# Shaping an antibody against a cytochrome b5 heme-binding domain

A tyrosine on a target loop, touched by both antibody chains, is the landmark of this site. The target is a cytochrome b5 heme-binding domain-containing protein from Microsporidia, and the binder is an antibody Fv. All structures are modelled, and every effect on binding comes from calculation rather than experiment.

Target sequence: MDLIRWSREKHRDPSFAPLTADEVSKHNRSDDCWIIMDGVVYDVTDFLRLHPGGVDTIMEYAGKDCTDAFNQAHGYINKNELLFNSIVGVVVER

Starting design: VH: QVQLVQSGGGLVQPGGSLRVSCAASGFTFSRFYMDWVRQAPGKGFEWVGRSRNKKDNYTTEYAASVRGRFTISRHTSEDLLYLELNTVKTEDTAVYFCARAPEPDFGFGPNVNLLPIWGQGTMVTVSS VL: DIQMTQSPSSVSASVGDRVIITCRASQGIDDDLAWYQQKPGRAPRLLIYDATNLASGVPSRFSGRGSGTEFTLTINSLQPEDFATYYCQQLDSLPITFGGGTKVEIK

Structure prediction before any mutation:
């Protein structure tokens, strides 16, 4: 499955609204799942529903920063191309 | 920082045995499928086999050309992947690469048959 | 087993040329195809996965196309560092299989 093409076809615009880490941490359920990478917040909820068998590590980082884990596992992926349309904000006051 | 460093290899006579090793670092070794792929001199690549991850009980799969002669195993506390070559033939002469597949449970990646990370390769020569 | 056939087996080209490499699968594999670059004495480097997705750090002069049974790798403006052998690999099923390779030589 080409996840980058699928992500582009979602037709969602990114949001760069400021978010606190505390607000992001509340989005930690399989039906409401956000992750942080390099200070950018992504709503990956729909992603989980499409890939239920391969998401255990994603759920470990629900509501949290997964930058290092992603880079170790998927350093070859251009995450902007994969997740651009999933951006819901940026973390402030780190 | 993700790194696969290989060792072992060398000259072995037909019918003999040899073990090659692959040391993993910079990632959680138990979470990933690990593969062996070989390249005969001046030729393309042939997949040799796979060790699945800890969740799949480290089960193994082999190409038909090596099944019953080669064994893939891990030293899990040392983060080492092994390939034992037994009853070797001259056509087993190749550079042997270990490779790491994507993490099966971190589903941003493509399917587990992609090989994004490779070791440097180890030469095995089967000759009288 | 899915057989992968690459063409041409080699090509000689000048810096700045467009080089196109073709890979054919013996059966449909959707977009489950990767391209690798290998320089002599080195491990292969992933260039493209899922037929069209450029791996991180790979120059934009590389592109991939295709689905089903026929796929191409294009180098849009050949550079001196692109001297290498290129391989396709199907991702569809075990056993993993590769094309026979295409050696690109710089004149």
């Amino acid at each position: 499955m080409d996840l980058i093409r699928w992500s582009r076809e979602k037709h969602r615009d990114p949001s760069f609204a400021p978010l606190t880490a505390d607000e992001v941490s509340k989005h930690n359920r399989s039906d409401d799942c956000w992750i942080i990478m390099d200070g950018v917040v992504y709503d990956v909820t729909d992603f989980l529903r499409l890939h239920p068998g391969g998401v255990d590590t994603i759920m470990e980082y629900a509501g949290k920063d997964c930058t290092d884990a992603f880079n170790q596992a998927h350093g070859y992926i251009n995450k902007n191309e994969l997740l651009f349309n999933s951006i819901v904000g940026v973390v402030v006051e780190r | 920082q993700v790194q696969l460093v290989q060792s072992g290899g060398g000259l072995v006579q037909p019918g003999g045995s040899l073990r090659v090793s692959c040391a993993a670092s910079g990632f959680t070794f138990s979470r990933f499928y690990m593969d062996w792929v070989r390249q005969a001199p001046g030729k393309g690549f042939e997949w040799v086999g796979r060790s699945r991850n800890k969740k799949d009980n480290y089960t193994t799969e082999y190409a038909a050309s090596v099944r019953g002669r080669f064994t893939i195993s891990r030293h899990t506390s040392e983060d080492l992947l092994y390939l034992e070559l037994n009853t070797v033939k001259t056509e087993d002469t190749a550079v042997y690469f270990c490779a790491r597949a994507p993490e099966p449970d971190f589903g941003f990646g493509p399917n587990v048959n992609l090989l994004p990370i490779w070791g440097q390769g180890t030469m095995v020569t089967v000759s009288s | 087993d899915i057989q992968m056939t690459q063409s041409p087996s080699s090509v000689s080209a000048s810096v700045g040329d467009r080089v196109i490499i073709t890979c054919r699968a013996s059966q449909g594999i959707d977009d489950d195809l990767a391209w690798y670059q290998q320089k002599p004495g080195r491990a292969p480097r992933l260039l493209i996965y899922d037929a069209t997705n450029l791996a991180s750090g790979v120059p934009s002069r590389f592109s991939g196309r295709g689905s089903g049974t026929e796929f191409t790798l294009t180098i849009n403006s050949l550079q001196p560092e692109d001297f290498a052998t290129y391989y396709c690999q199907q991702l569809d099923s075990l056993p993993i299989t590769f094309g026979g390779g295409t050696k690109v030589e710089i004149k």

HC and LC mark the binder's heavy and light chains, each numbered sequentially. Residues without either label belong to the target.

Initially, HC Pro110, HC Leu114, HC Pro116, LC Leu46, LC Tyr49 and LC Ser56 surround that tyrosine, Tyr76. In CDR-H3, HC Phe106 and HC Phe108 lie against largely hydrophobic surfaces. Each step is compared with the running best, beginning with this design.

## Step 1: HC E103F + HC F108H + HC L114Y

Predicted affinity is much lower, and no reliable pose emerges. These CDR-H3 substitutions remove a side chain hydrogen-bonded to Thr57, put polar histidine where phenylalanine met Val44, Phe47 and Ile58, and enlarge a neighbour of Tyr76. Any of them could be responsible.

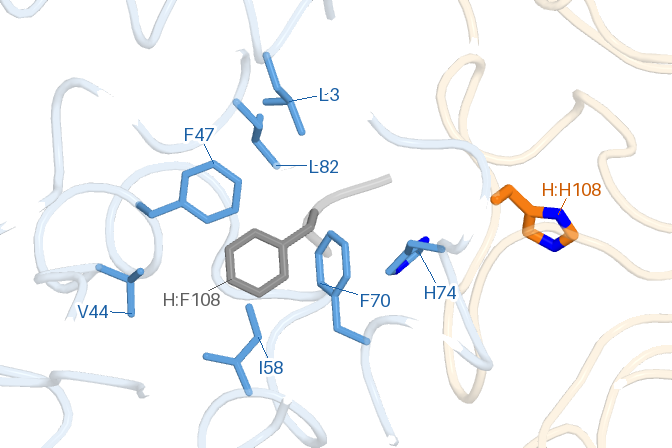
HC F108H laid onto the earlier pose near Val44, Phe47 and Ile58, with the old side chain gray, the new one orange and target residues blue. Here and below, any dashes link polar atoms that lie close in one sampled model; some don't hold up in repeat predictions, and the text doesn't count them.

## Step 2: HC F106Y + LC D32F + LC Y49M

This variant also has much lower predicted affinity and an uncertain pose. HC Phe106, which lies against Ile58, Ala69 and Phe70, gains a hydroxyl, while framework residue LC Tyr49 gives up its ring beside Tyr76. LC Asp32 in CDR-L1 has no stable contact to lose.

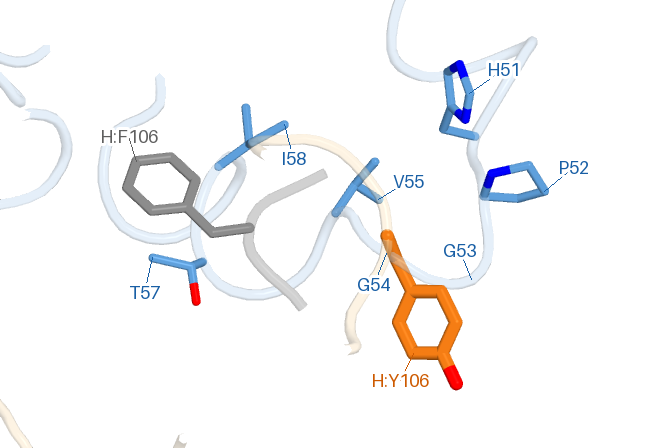
HC F106Y laid onto the earlier pose near His51, Gly54 and Ile58.

## Step 3: HC F106Y

Alone, this substitution still leaves predicted affinity far lower, with no dependable pose. Tyrosine adds only a hydroxyl, so the nonpolar surroundings probably lack either room or a hydrogen-bond partner for it. That could account for step 2, without clearing the LC substitutions.

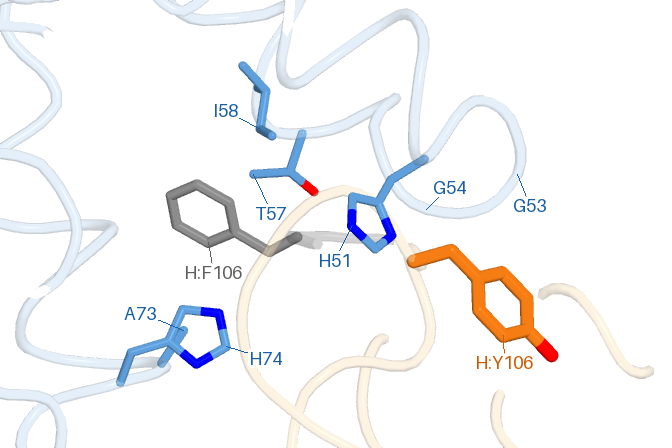
HC F106Y laid onto the earlier pose near Thr57, Ile58 and His74.

## Step 4: HC D105S + HC P116I + LC N53V

Predicted affinity falls far lower, and the binder cannot be placed reliably. Serine removes a negative charge near Asp56, which might seem helpful. However, isoleucine replaces a rigid proline against Tyr76, and valine in CDR-L2 cannot make LC Asn53's hydrogen bond to Asp2. The effects cannot be separated.

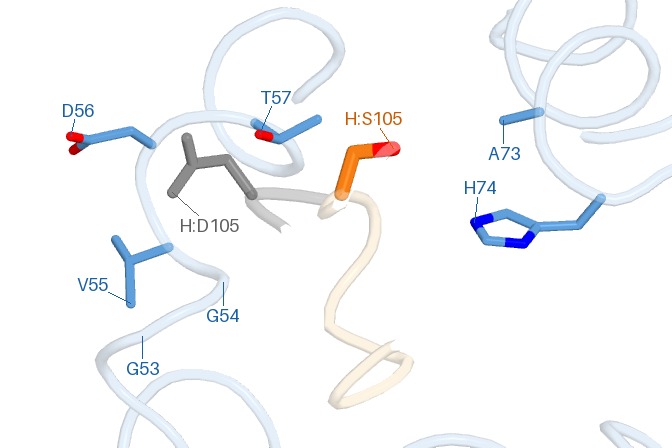
HC D105S near Gly54, Asp56 and Thr57.

## Step 5: HC R31K + HC K55R + HC G107R

The result is lower predicted affinity and an unresolved pose. The first two substitutions, in CDR-H1 and CDR-H2, preserve the charges that pair with Glu60 and Asp56. The third adds bulk where glycine makes a backbone hydrogen bond with Gly54, a plausible but unproven cause.

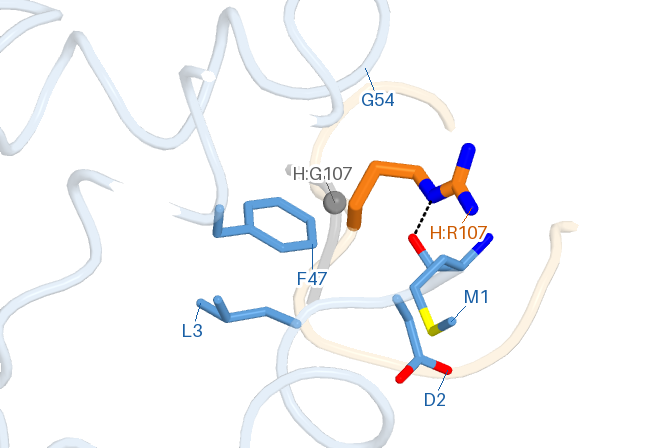
HC G107R near Leu3, Phe47 and Gly54.

## Step 6: HC F108I

Predicted affinity is higher, and this becomes the running best. Isoleucine keeps the contacts with Val44, Phe47 and Ile58, gives up Ile35, Phe70 and Leu82, and hydrogen-bonds through its backbone to His74.

Nearby, new hydrogen bonds link HC Pro104 to His51, HC Asp105 to Gly54 and HC Phe106 to Ile58. HC Phe106 loses its bond to His74, and HC Leu114 and LC Tyr49 slip off Tyr76. A smaller hydrophobic side chain may let the loop settle more comfortably.

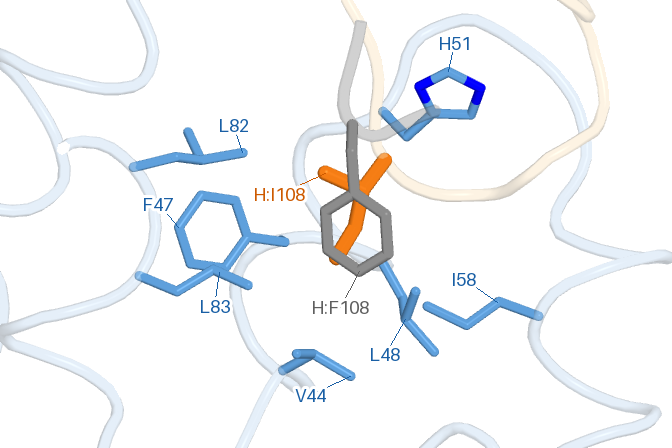
HC F108I near Val44, Phe47 and Ile58.

## Step 7: HC F29L + HC F32Y + HC D105H

Against the new running best, predicted affinity is much lower, with no trustworthy pose. In CDR-H1, HC Phe29 makes no lasting target contact but may support its loop, and HC Phe32 rests on Ala73. Histidine replaces the aspartate bonded to Gly54. No single substitution can be blamed.

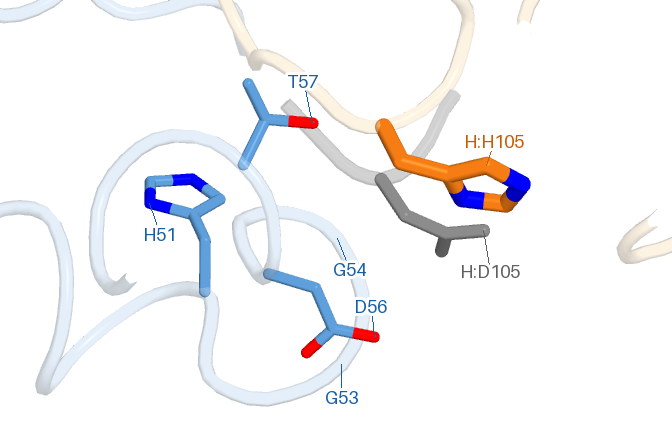
HC D105H near Gly54, Asp56 and Thr57.

## Step 8: HC E103T + HC D105H + HC P110T

Much lower predicted affinity accompanies a shifted pose. HC Thr103 loses glutamate's hydrogen bond to Thr57. HC His105 leaves Asp56 to lie against Thr57 and Ala73, with a backbone bond to His74, and HC Phe106 reaches Tyr61 and Cys66. Meanwhile, HC Thr110 holds no stable contact where proline touched Tyr76 and Ile77.

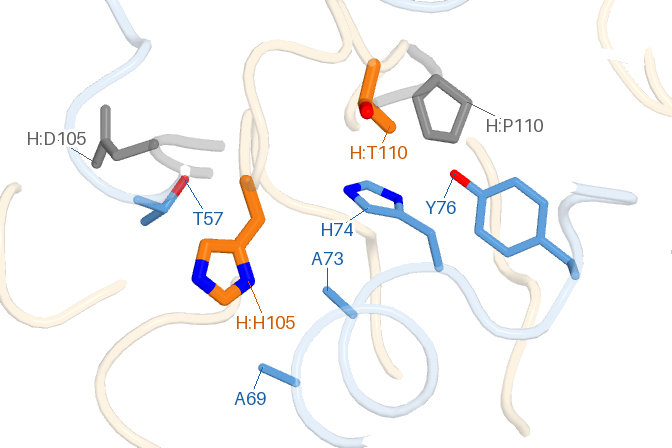
HC D105H + HC P110T near Thr57, Ala73 and Tyr76, with the old binder laid onto the new pose.

## Step 9: HC E103T + HC D105H + HC G109K

This combination gives higher predicted affinity and is carried forward. The pose shifts here too. HC His105 nestles against Thr57, Ala73 and His74, and the like-charge pairing with Asp56 is gone. HC Phe106 gains Tyr61 and a backbone bond to Thr57, while HC Pro102 reaches Tyr76. HC Thr103 only grazes His74, as HC Lys109 does Asp2, and the salt bridges to Glu60 and Asp56 are lost.

Steps 8 and 9 share two substitutions, so their difference comes from keeping HC Pro110, adding HC Lys109, or both.

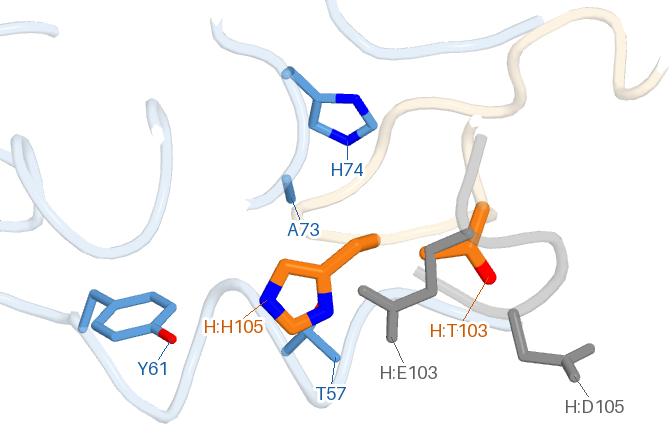
HC D105H + HC E103T near Thr57, Ala73 and His74, with the old binder laid onto the new pose.

## Step 10: HC P110T + LC T52D

Predicted affinity is far lower. In the running best, HC Pro110 rests on His74, whereas threonine merely brushes His74 and Tyr76. HC Lys109 moves against Asp2, and LC position 52 in CDR-L2 has no stable contact in either form. Lost proline rigidity may matter, though the added charge could too.

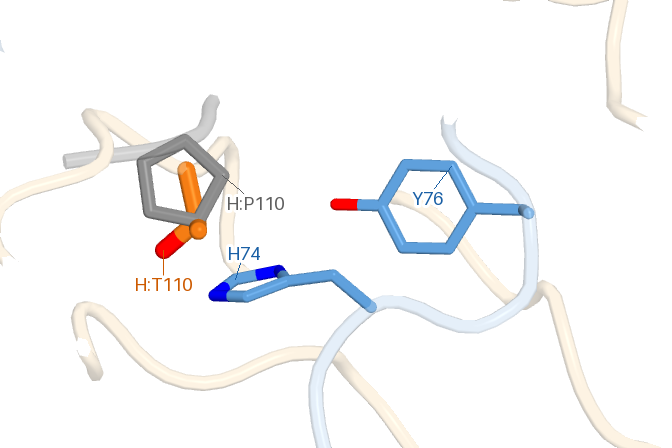
HC P110T near His74 and Tyr76.

## Step 11: HC P110L

Leucine yields lower predicted affinity. It trades His74 for Tyr76 and Ile77, while HC Pro102 and HC Leu114 lose Tyr76 and HC Phe32 loses Ala73. New contacts with Gln72 and Ala73 apparently do not compensate. Since neither a polar nor a hydrophobic replacement has helped, proline's hold on loop shape is probably what counts.

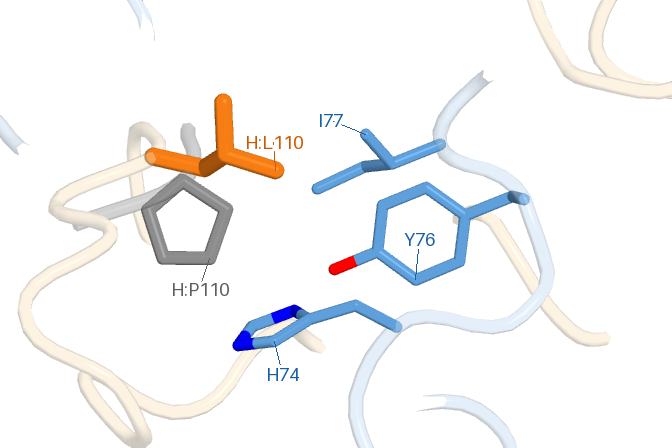
HC P110L near His74, Tyr76 and Ile77.

## Step 12: HC P102V + HC V112I

Both CDR-H3 substitutions stay nonpolar, yet predicted affinity is much lower. HC Val102 touches Tyr76 as proline did, and HC position 112 remains without stable contact. LC Leu54 loses a backbone bond to Asn78, but the contacts hardly explain so large a drop.

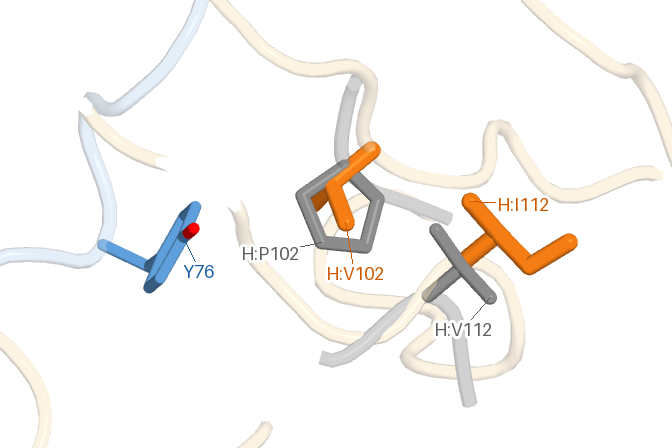
HC P102V + HC V112I, with target Tyr76.

## Step 13: HC G26K

Predicted affinity is essentially unchanged, so the running best stands. Like glycine, lysine at this CDR-H1 position only skims Gln72, although HC Phe27 now settles against it. The interface edge seems to have room for a long side chain without rewarding it.

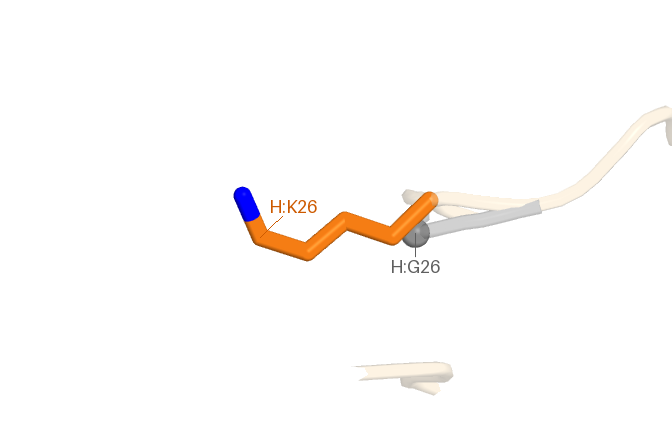
HC G26K, with no target residue close enough to draw.

## Step 14: HC P110T + LC N53L

The pair leaves predicted affinity lower. Threonine again weakens the His74 contact. LC Asn53, now hydrogen-bonded to Arg8, becomes a leucine that lightly touches Arg8 and Leu82. HC Phe32 loses Ala73, while HC Thr103 and HC Lys109 gain backbone bonds to His74 and Asp2. The result fits a need for HC Pro110 without isolating it.

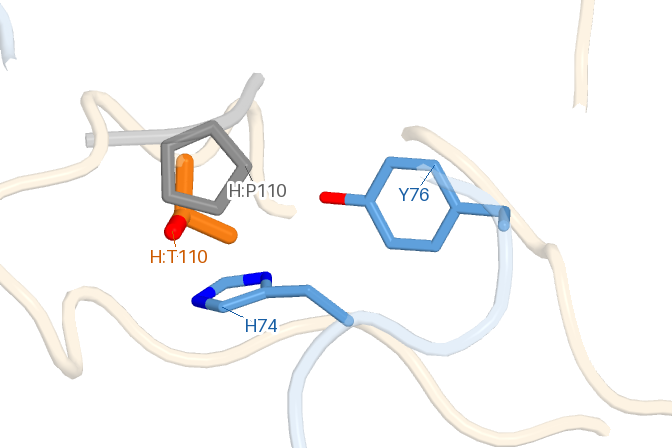
HC P110T near His74 and Tyr76.

## Step 15: HC F32Y + LC N53L

Predicted affinity is higher, making this the running best. HC Tyr32 only brushes Gln72 and Ala73, where phenylalanine rested on Ala73, and LC Leu53 again gives up the Arg8 bond. HC Gly26 gains a backbone bond to Gln72. These contacts explain little of the gain, and neither substitution earns sole credit. Both appeared in earlier unsuccessful combinations, showing how a group's result can mislead about its members.

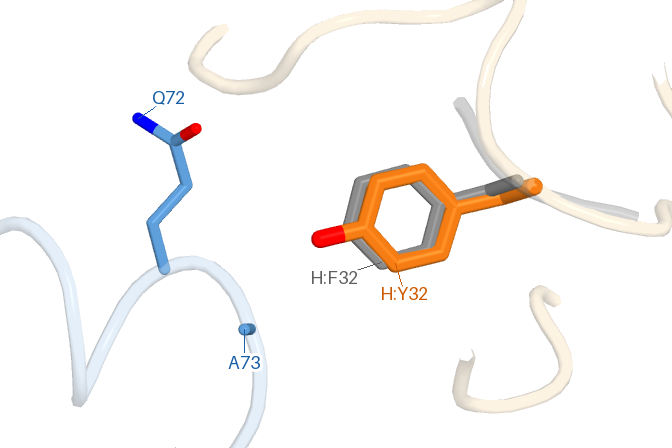
HC F32Y near Gln72 and Ala73.

## Step 16: HC G26A + HC L114Y + LC Y49Q

Predicted affinity ends up much lower, with no reliable pose. Alanine restricts the backbone bonded to Gln72, though lysine was tolerated there earlier. The other substitutions alter two neighbours of Tyr76, enlarging one and replacing the other's ring with an amide. Disturbed packing there is the likelier explanation.

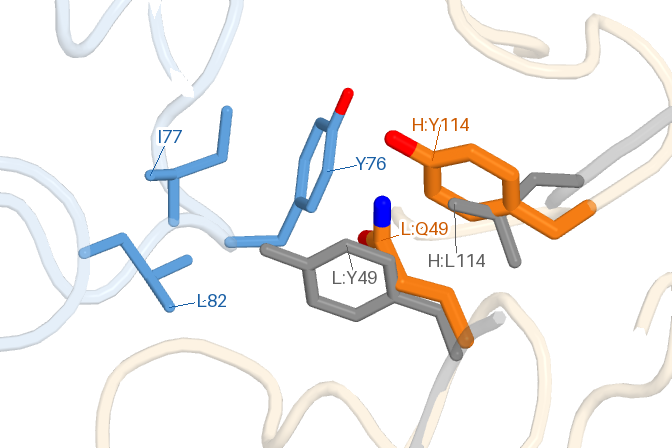
LC Y49Q + HC L114Y laid onto the earlier pose near Tyr76, Ile77 and Leu82.

## The resulting design

The best design overall comes from step 15 and carries HC F32Y + HC E103T + HC D105H + HC F108I + HC G109K + LC N53L. Its predicted affinity is much higher than the starting design's, and its interface is modelled with confidence.

Final design: VH: QVQLVQSGGGLVQPGGSLRVSCAASGFTFSRYYMDWVRQAPGKGFEWVGRSRNKKDNYTTEYAASVRGRFTISRHTSEDLLYLELNTVKTEDTAVYFCARAPTPHFGIKPNVNLLPIWGQGTMVTVSS VL: DIQMTQSPSSVSASVGDRVIITCRASQGIDDDLAWYQQKPGRAPRLLIYDATLLASGVPSRFSGRGSGTEFTLTINSLQPEDFATYYCQQLDSLPITFGGGTKVEIK

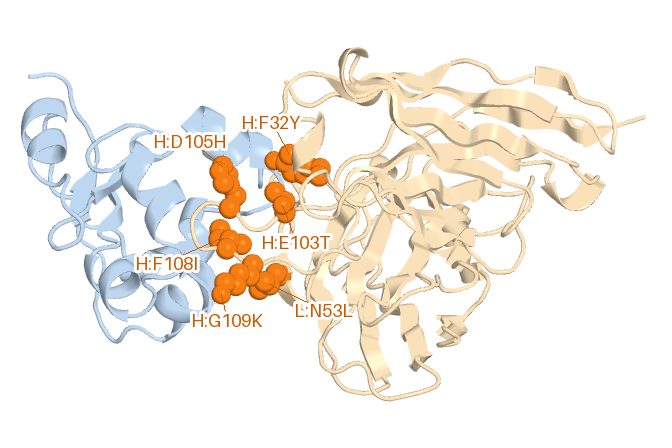
The final complex, with the target pale blue, the binder pale orange and side chains that differ from the start as orange spheres.

## What this target wants

The predictions favor a CDR-H3 that presents phenylalanine at HC 106 to Tyr61, Cys66, Ala69 and Phe70, and a compact hydrophobic isoleucine at HC 108 to Ile4, Phe70, His74 and Ile77. Histidine at HC 105 fits against Thr57, Ala73 and His74, although it helped only alongside HC Thr103 and HC Lys109, with HC Pro110 retained.

They also favor enclosing Tyr76 with HC Pro102, HC Leu114, HC Pro116, LC Leu46, LC Tyr49 and LC Ser56. Hydrogen bonds secure the edges, from HC Gly26 and HC Arg100 to Gln72 and from the CDR-L2 backbone to Asn78. The original salt bridges to Asp56 and Glu60 appear dispensable.

The clearest things to avoid are a hydroxyl on HC Phe106 and replacement of HC Pro110. On weaker evidence, from combined substitutions only, the predictions also argue against bulk at HC 107, polarity at HC 108 and changes to the side chains around Tyr76.